# Reading a nanobody interface on a DinB-like protein, one substitution at a time

The patch of target that this binder covers lies where helices meet loops. It mixes aromatic side chains, acidic groups, a lysine and some exposed backbone, so a binder has both greasy and charged features to answer. The target is a DinB-like domain-containing protein from the Bacteroidota/Chlorobiota group, and the binder is a nanobody, a single antibody domain that makes contact through three loops, CDR1 to CDR3. Structures and binding changes alike are a computational model's predictions; nobody has observed them in an experiment.

Target sequence: MSNEKTKALIKTYQMARNLSNYYISKMEGIDIHKVYEVNGVQMNSAYWILAHLVWTEHFLIVEGIGGESMGIEWLNDFGFGSAPDKIRNKPPIEEVKQRFEDVHNRSMDILNKLTDEQMKEGNNIEANFGGSKDKFHVLMHAIRHEPMHIGQLSWILKANGVRLT

Starting binder sequence: QVQLVESGGGLVQAGGSLRLSCAASGSEIHYYLMGWYRQAPGKQREVVATSLSPPFIDYADSVKGRFTISRDNDKNTVDLQMNNLKPEDTADYYCRARERSSSRGGPKYWGQGTQVTVSS

This is the structural model for those sequences.
């Protein structure tokens, strides 16, 4: 059974994650909870961005593709429509970083077992991404979503004087 | 927890339009996969449209191009604009909220429904 398309998408996702990890490693020493304002509009904090990426990977890959849940209850506050100033339960950053790794490891385990035929099946979250409910479009959304938020993080890092090369 | 109240149903001639509204209270709709469903007499309830978030919307094939779902997180409402209505669109229409961030198979909450009748 073929998995060539799935392997190509996994590789693309891993390349995006490698870049994410570089930017996340540069968060040392900044106030990760600071909410920046631009022209009176509240922007995302570095902390929220990382926690939201954990939620998003869990929602899209673990739940949406895998049909599973890792039972991480605090993720519920970091989904769509969440905001840094409205979060009731903020786990320590060390736990958020650990779960960023844990969820990614589980996501890779799930994806590496799937064939192209299985990826054509419908997702488990009742969501249409780009005109399809199949698992391929869920993974394609994960690929595009993470760099978008890492782009936001790169601006926060630059605002804190962090050199990004 | 979330309570849903539909409005906007009624009698309309074929080719006409109606706008249904679902007002939510007790919780915020951005925590939910929102949808409109319908049930014609003697038939099972079927999906009409769902909204995970504003750009991520799905429609039943039978309503594509005629119906538009929209959410307003500030007003806590989900609307269904129904254009070019046909007699086969006659049904009770229900709003549904499903928790999407707690687990697969999370709780589903239904409104009481609003009746749409399309006369030929």
């Amino acid at each position: 059974m073929s998995n060539e398309k799935t392997k190509a998408l996994i590789k693309t996702y891993q390349m995006a994650r490698n870049l994410s990890n570089y930017y996340i490693s540069k968060m040392e020493g900044i106030d990760i909870h600071k909410v920046y304002e631009v022209n009176g509009v509240q922007m995302n904090s570095a902390y929220w961005i990382l926690a939201h990426l954990v939620w998003t990977e869990h929602f899209l890959i673990v739940e949406g593709i895998g049909g599973e849940s890792m039972g991480i209850e605090w993720l519920n506050d970091f989904g769509f429509g969440s905001a840094p100033d409205k979060i009731r339960n903020k786990p320590p950053i060390e736990e958020v970083k650990q779960r960023f790794e844990d969820v990614h490891n589980r996501s890779m385990d799930i994806l590496n077992k799937l064939t192209d035929e299985q990826m054509k099946e419908g997702n488990n979250i009742e969501a249409n991404f780009g005109g399809s409910k199949d698992k391929f479009h869920v993974l394609m959304h994960a690929i595009r979503h993470e760099p978008m938020h890492i782009g936001q993080l790169s601006w926060i890092l630059k605002a804190n004087g962090v050199r990004l090369t | 927890q979330v309570q849903l109240v539909e409005s906007g149903g009624g009698l309309v001639q074929a080719g006409g339009s109606l706008r249904l509204s679902c007002a939510a209270s007790g919780s915020e709709i951005h925590y939910y996969l929102m949808g409109w469903y319908r049930q014609a007499p003697g038939k099972q309830r079927e999906v009409v449209a769902t909204s995970l978030s504003p750009p991520f919307i799905d429609y039943a094939d039978s309503v594509k191009g005629r119906f538009t779902i929209s959410r307003d997180n500030d007003k806590n409402t989900v609307d269904l604009q129904m254009n070019n209505l046909k007699p086969e669109d006659t049904a009770d229409y229900y709003c549904r909220a499903r928790e999407r961030s707690s687990s697969r198979g999370g709780p589903k909450y239904w409104g009481q429904g609003t009746q749409v009748t399309v006369s030929s």

Numbers run sequentially along each chain and follow no antibody scheme. In the starting model, three binder residues lie near the target's aromatics: Leu52 and Phe56 in CDR2, and Arg100 in CDR3. Leu52 touches target Phe59, Phe80, Ala127 and Phe129; Phe56 touches Phe129 and His141; Arg100 rests on Phe59 and Phe80. Binder Ser53 also sits against Phe80. Asp58 pairs with target Lys133 and hydrogen-bonds to Asn128, while Arg96 and Arg98 both form salt bridges with target Glu126, beside Leu33. His30, in CDR1, hydrogen-bonds to the target's backbone at Gly81.

Each step below tests a change on the best design so far, called the template. Try answering each question before reading on.

1. Does S103T, in CDR3, affect how the binder binds the target? It doesn't appear to: predicted binding stays about the same, and the template keeps its serine. Ser103 has no lasting contact with the target, and the model does not place Thr103 reliably. The two side chains are both small and carry a hydroxyl, so a minor effect is plausible.

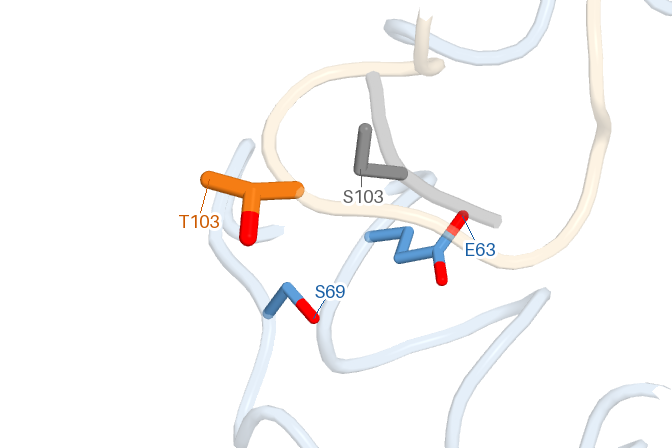
Close-up of S103T, with the old side chain in gray, the new one in orange and target residues Glu63 and Ser69 in blue. Dashes in these pictures mark polar contacts in a single prediction; some don't hold up in repeat predictions, and the text doesn't count them.

2. Does R98Y, also in CDR3, reduce the binder's affinity for the target? Yes, the model expects it to, and the template keeps Arg98. That arginine forms a salt bridge with target Glu126. Tyrosine carries no positive charge to offer the acid, which probably accounts for the loss, though the model gives no dependable position for the new ring.

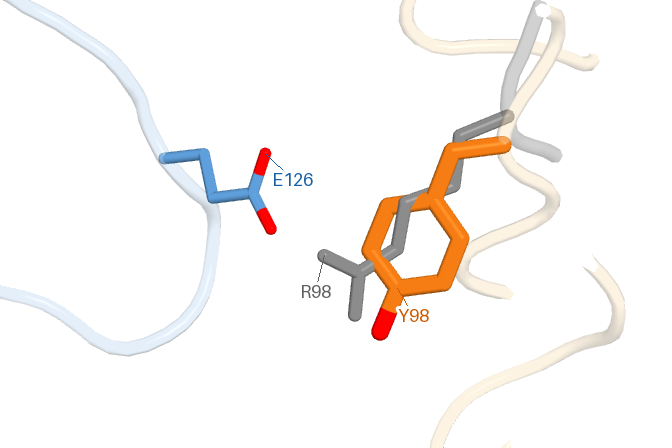
Close-up of R98Y beside target residue Glu126.

3. How does the R100L variant compare with the template in its affinity for the target? It is predicted to outperform it, so Leu100 joins the template. Arg100 lies against target Phe59 and Phe80; Leu100 touches only Phe59. The contact list gets shorter, yet the prediction improves. Perhaps an uncharged, greasy side chain simply suits an aromatic neighbor better than a charged one does.

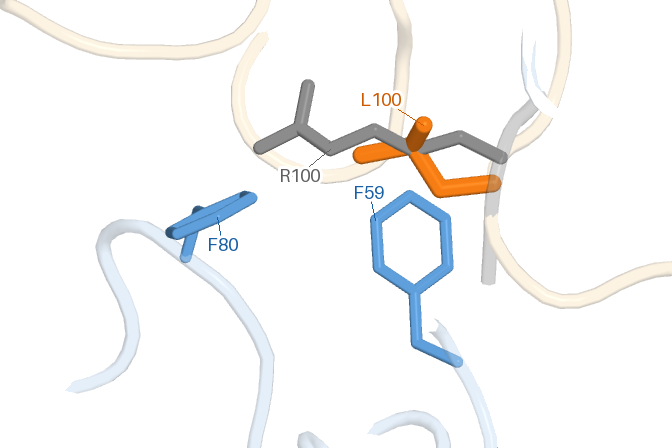
Close-up of R100L near target residues Phe59 and Phe80.

4. How would H30F, in CDR1, change the interaction with the target? It would weaken it greatly, by the model's estimate, and the substitution is dropped. In the current template, the His30 side chain hydrogen-bonds to the target's backbone at Phe80 and rests on Gly81. Phenylalanine cannot make that hydrogen bond, which may be part of the cost. The model finds no trustworthy placement for the new side chain.

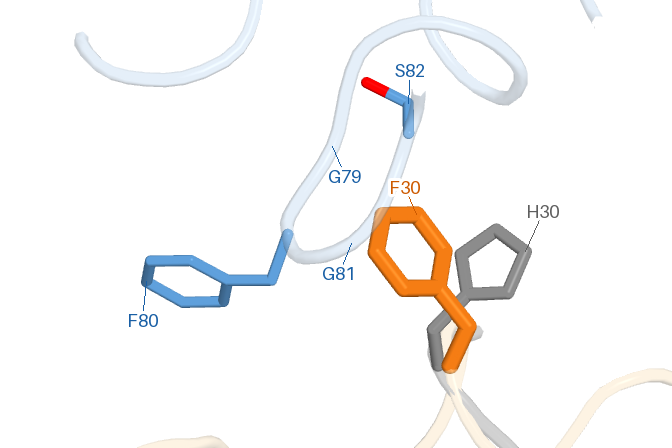
Close-up of H30F, laid onto the earlier design's pose, with target residues Gly79, Phe80, Gly81 and Ser82.

5. Does G105R, late in CDR3, affect how the binder binds the target? It doesn't appear to: predicted binding is about level, and Gly105 stays. The glycine has no steady contact with the target. Arg105 brings a positive charge toward target Glu126 but makes only glancing contact, which may be too little to matter.

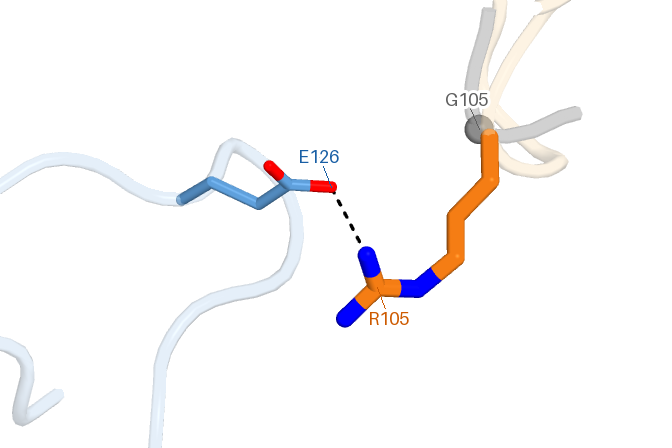
Close-up of G105R near target residue Glu126.

6. Does S102L reduce the binder's affinity for the target? No, it raises it, and by a large margin in the prediction, so Leu102 enters the template beside Leu100. Ser102 only grazes target Glu63. Leu102 packs on Glu63 and Gly67, and its backbone hydrogen-bonds to Glu63. The larger, nonpolar side chain plausibly helps by covering more of the target; the hydrogen bond comes from the backbone, not from the leucine side chain.

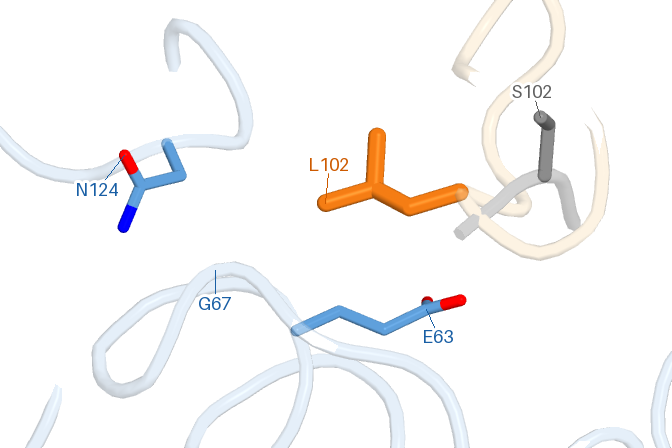
Close-up of S102L with target residues Glu63, Gly67 and Asn124.

7. How does a triple variant, F56L with D58S and S103A, compare with the template in its affinity for the target? It is predicted to fall far short, and none of the three is kept. Phe56 lies on target Phe129 and His141; Asp58 bonds to Asn128 and pairs with Lys133; Ser103 makes only slight contact with Glu63 and Ser69. The combination removes an aromatic ring and a negative charge together, either of which could matter. With no reliable pose for the new side chains, this step cannot divide the blame.

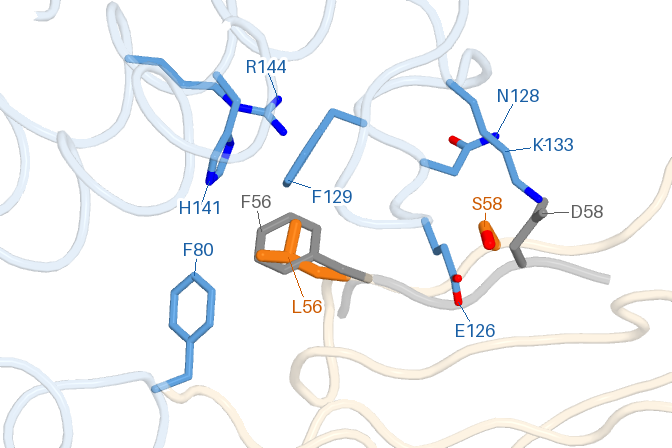
Close-up of F56L and D58S, with target residues including Asn128, Phe129, Lys133 and His141.

8. How would H30F change the interaction now that the template carries Leu100 and Leu102? It would again weaken it greatly, according to the model, so His30 remains. The histidine still hydrogen-bonds to the target's backbone at Phe80, and phenylalanine still cannot replace that bond. The new ring has no settled position, so the model shows nothing that makes up for it.

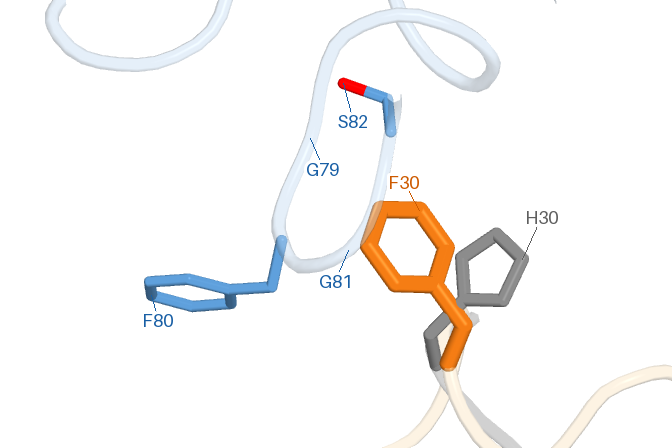
Close-up of H30F, laid onto the earlier design's pose, with target residues Gly79, Phe80, Gly81 and Ser82.

9. Does L100R, which restores the starting residue, affect how the binder binds the target? It seems to: predicted binding weakens greatly, and Leu100 stays. Arg100 touches both Phe59 and Phe80, where the leucine touches only Phe59, so counting neighbors would mislead here. Nearby, binder Arg98 shifts its packing from target Ile125 to Glu126. The contacts alone don't explain the size of the drop, but it agrees with step 3 that a nonpolar side chain suits this spot.

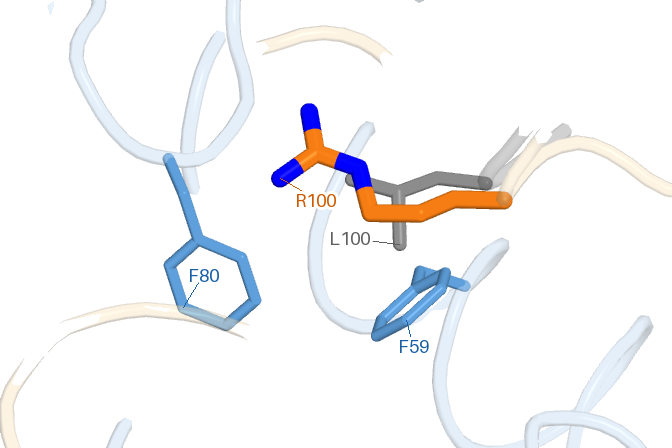
Close-up of L100R near target residues Phe59 and Phe80.

10. Does combining H30F with I57L and E99F reduce the binder's affinity for the target? Yes, the model predicts a large reduction, and the template is unchanged. Ile57 and Glu99 have no steady contact with the target, while His30 holds its hydrogen bond to the backbone at Phe80. Step 8 shows that H30F alone is predicted to cause a large loss on this same template. The other two substitutions therefore remain unjudged, and none of the three new side chains is placed with confidence.

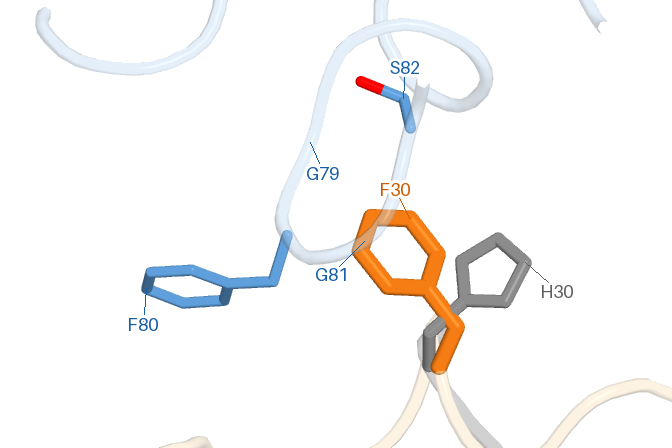
Close-up of H30F, laid onto the earlier design's pose, with target residues Gly79, Phe80, Gly81 and Ser82.

11. How does the F56K variant compare with the template in its affinity for the target? It falls far short in the prediction, so Phe56 stays. The phenylalanine packs on target Phe129 and His141. Lysine has no aromatic ring and brings a positive charge, a poor substitute beside those two rings. Its own position is left unresolved.

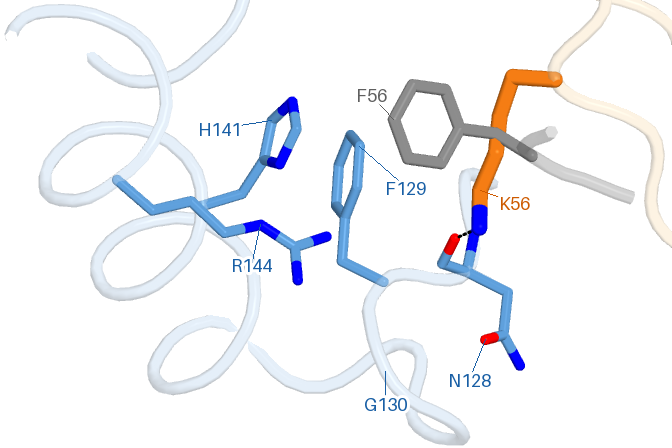
Close-up of F56K with target residues including Asn128, Phe129, His141 and Arg144.

12. How would S53N, in CDR2, change the interaction with the target? It would weaken it greatly, the model suggests, and Ser53 is retained. This small serine sits against target Phe80. Asparagine is bulkier, and there may be little room for it, but that is a tentative reading: the variant has no dependable pose to check it against.

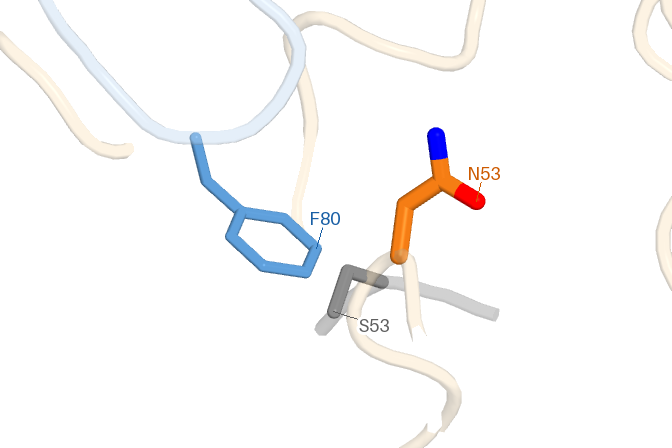
Close-up of S53N beside target residue Phe80.

13. Does D58K affect how the binder binds the target? It seems to: predicted binding weakens greatly, and the template keeps Asp58. The aspartate pairs with target Lys133 and hydrogen-bonds to Asn128. Lysine reverses the charge, so two positive groups would probably repel each other where opposite charges had attracted. The model cannot say where Lys58 settles.

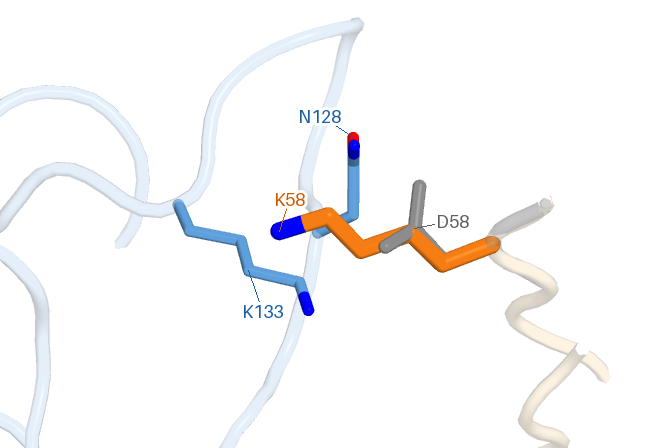
Close-up of D58K, laid onto the earlier design's pose, with target residues Asn128 and Lys133.

14. Does the trio L52F, S101T and L102H reduce the binder's affinity for the target? Yes, and the predicted reduction is large; all three are set aside. Leu52 packs on target Phe59, Phe80 and Phe129, Ser101 brushes Glu63 and Asn76, and Leu102 covers Glu63 and Gly67. Histidine is more polar than the leucine it replaces at 102, and phenylalanine is larger than the one at 52. Either might hurt, but the three are tested only together and their new positions are uncertain.

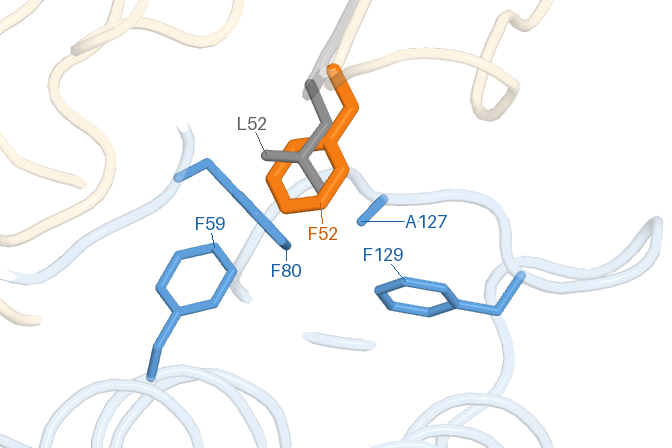
Close-up of L52F with target residues Phe59, Phe80, Ala127 and Phe129.

15. How does D58S, on its own, compare with the template in its affinity for the target? It falls far short in the prediction, and Asp58 stays. Serine is polar but uncharged, so it cannot keep the salt bridge with target Lys133, which likely explains much of the loss. The result also shows that this substitution could have done serious harm within the trio of step 7, without clearing its partners there. Again the model offers no firm pose.

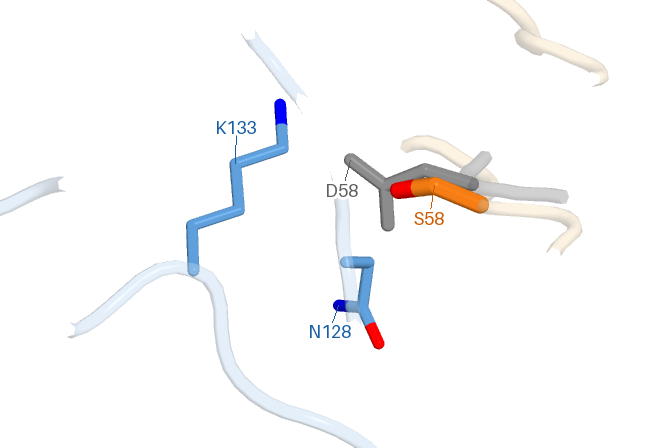
Close-up of D58S with target residues Asn128 and Lys133.

16. How would E99F, G105R and P107L together change the interaction with the target? They would strengthen it, the model predicts, and all three enter the template. Phe99 now packs on target Asn76, where Glu99 had no steady contact. Arg105 and Leu107 make no lasting contact. Elsewhere in CDR3, binder Ser101 gains a hydrogen bond to Glu63, Ser103 gains one to Glu73, and Arg104 forms a salt bridge with Glu73. The gain may come from this wider set of polar contacts, but the step doesn't show which substitution brings it about.

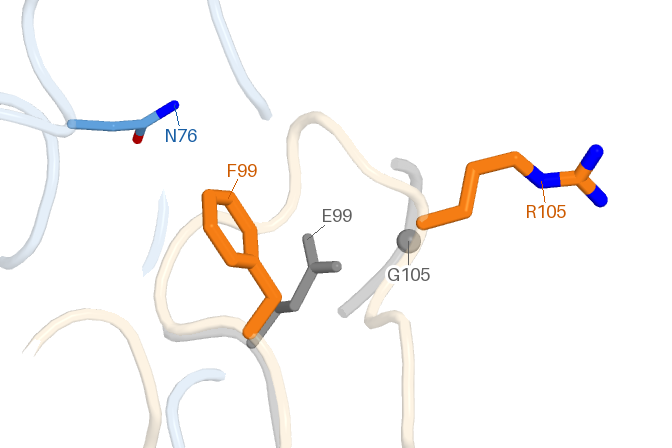
Close-up of E99F and G105R with target residue Asn76.

17. Does H30F affect how the binder binds the target on this newest template? It doesn't appear to: predicted binding is about the same, and His30 is kept. The histidine's hydrogen bond to the backbone at Phe80 is lost, but this time the phenylalanine has a clear position, packed on target Asp77, Gly79, Gly81 and Ser82. That new packing plausibly offsets the lost bond. The same substitution can thus be costly on one template and neutral on another.

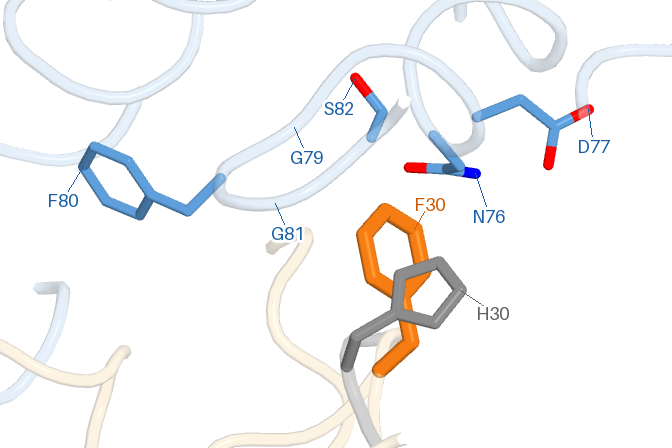
Close-up of H30F with target residues including Asn76, Asp77, Phe80 and Ser82.

The best design overall is the template from step 16, which carries E99F, R100L, S102L, G105R and P107L. It is predicted to bind far better than the starting binder, with a confidently modelled interface.

Final binder sequence: QVQLVESGGGLVQAGGSLRLSCAASGSEIHYYLMGWYRQAPGKQREVVATSLSPPFIDYADSVKGRFTISRDNDKNTVDLQMNNLKPEDTADYYCRARFLSLSRRGLKYWGQGTQVTVSS

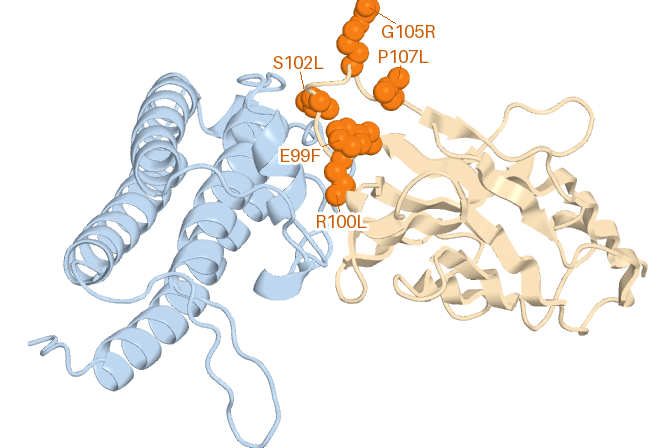
The whole final complex, with the target in pale blue, the binder in pale orange and the side chains that differ from the start as orange spheres.

What does this target want from a binder? In CDR2, the predictions favor a negative charge at position 58, facing target Lys133 and Asn128: both a neutral serine and a positive lysine are costly there. They favor an aromatic side chain at 56, against Phe129 and His141; lysine fails alone, while leucine is tested only in company. They favor a small serine at 53, beside Phe80. Leu52 covers several target aromatics, but its one replacement comes in a mixed trio, so its importance is likely rather than shown.

In CDR3, the predictions favor leucine over arginine at 100, next to Phe59, in both directions of the test. They favor leucine over serine at 102, over Glu63 and Gly67. At 98, they favor a positive charge facing Glu126. Phe99 belongs to a helpful combination, but its own share is unknown. Position 103 tolerates threonine in the starting design, before its serine gains a hydrogen bond to Glu73, so that freedom may not last.

In CDR1, His30 is the safer choice, with phenylalanine matching it only on the latest template. What the predictions warn against most clearly is removing or reversing the charge at 58, putting charge where the target is aromatic at 56 and 100, and judging a substitution by its number of contacts alone.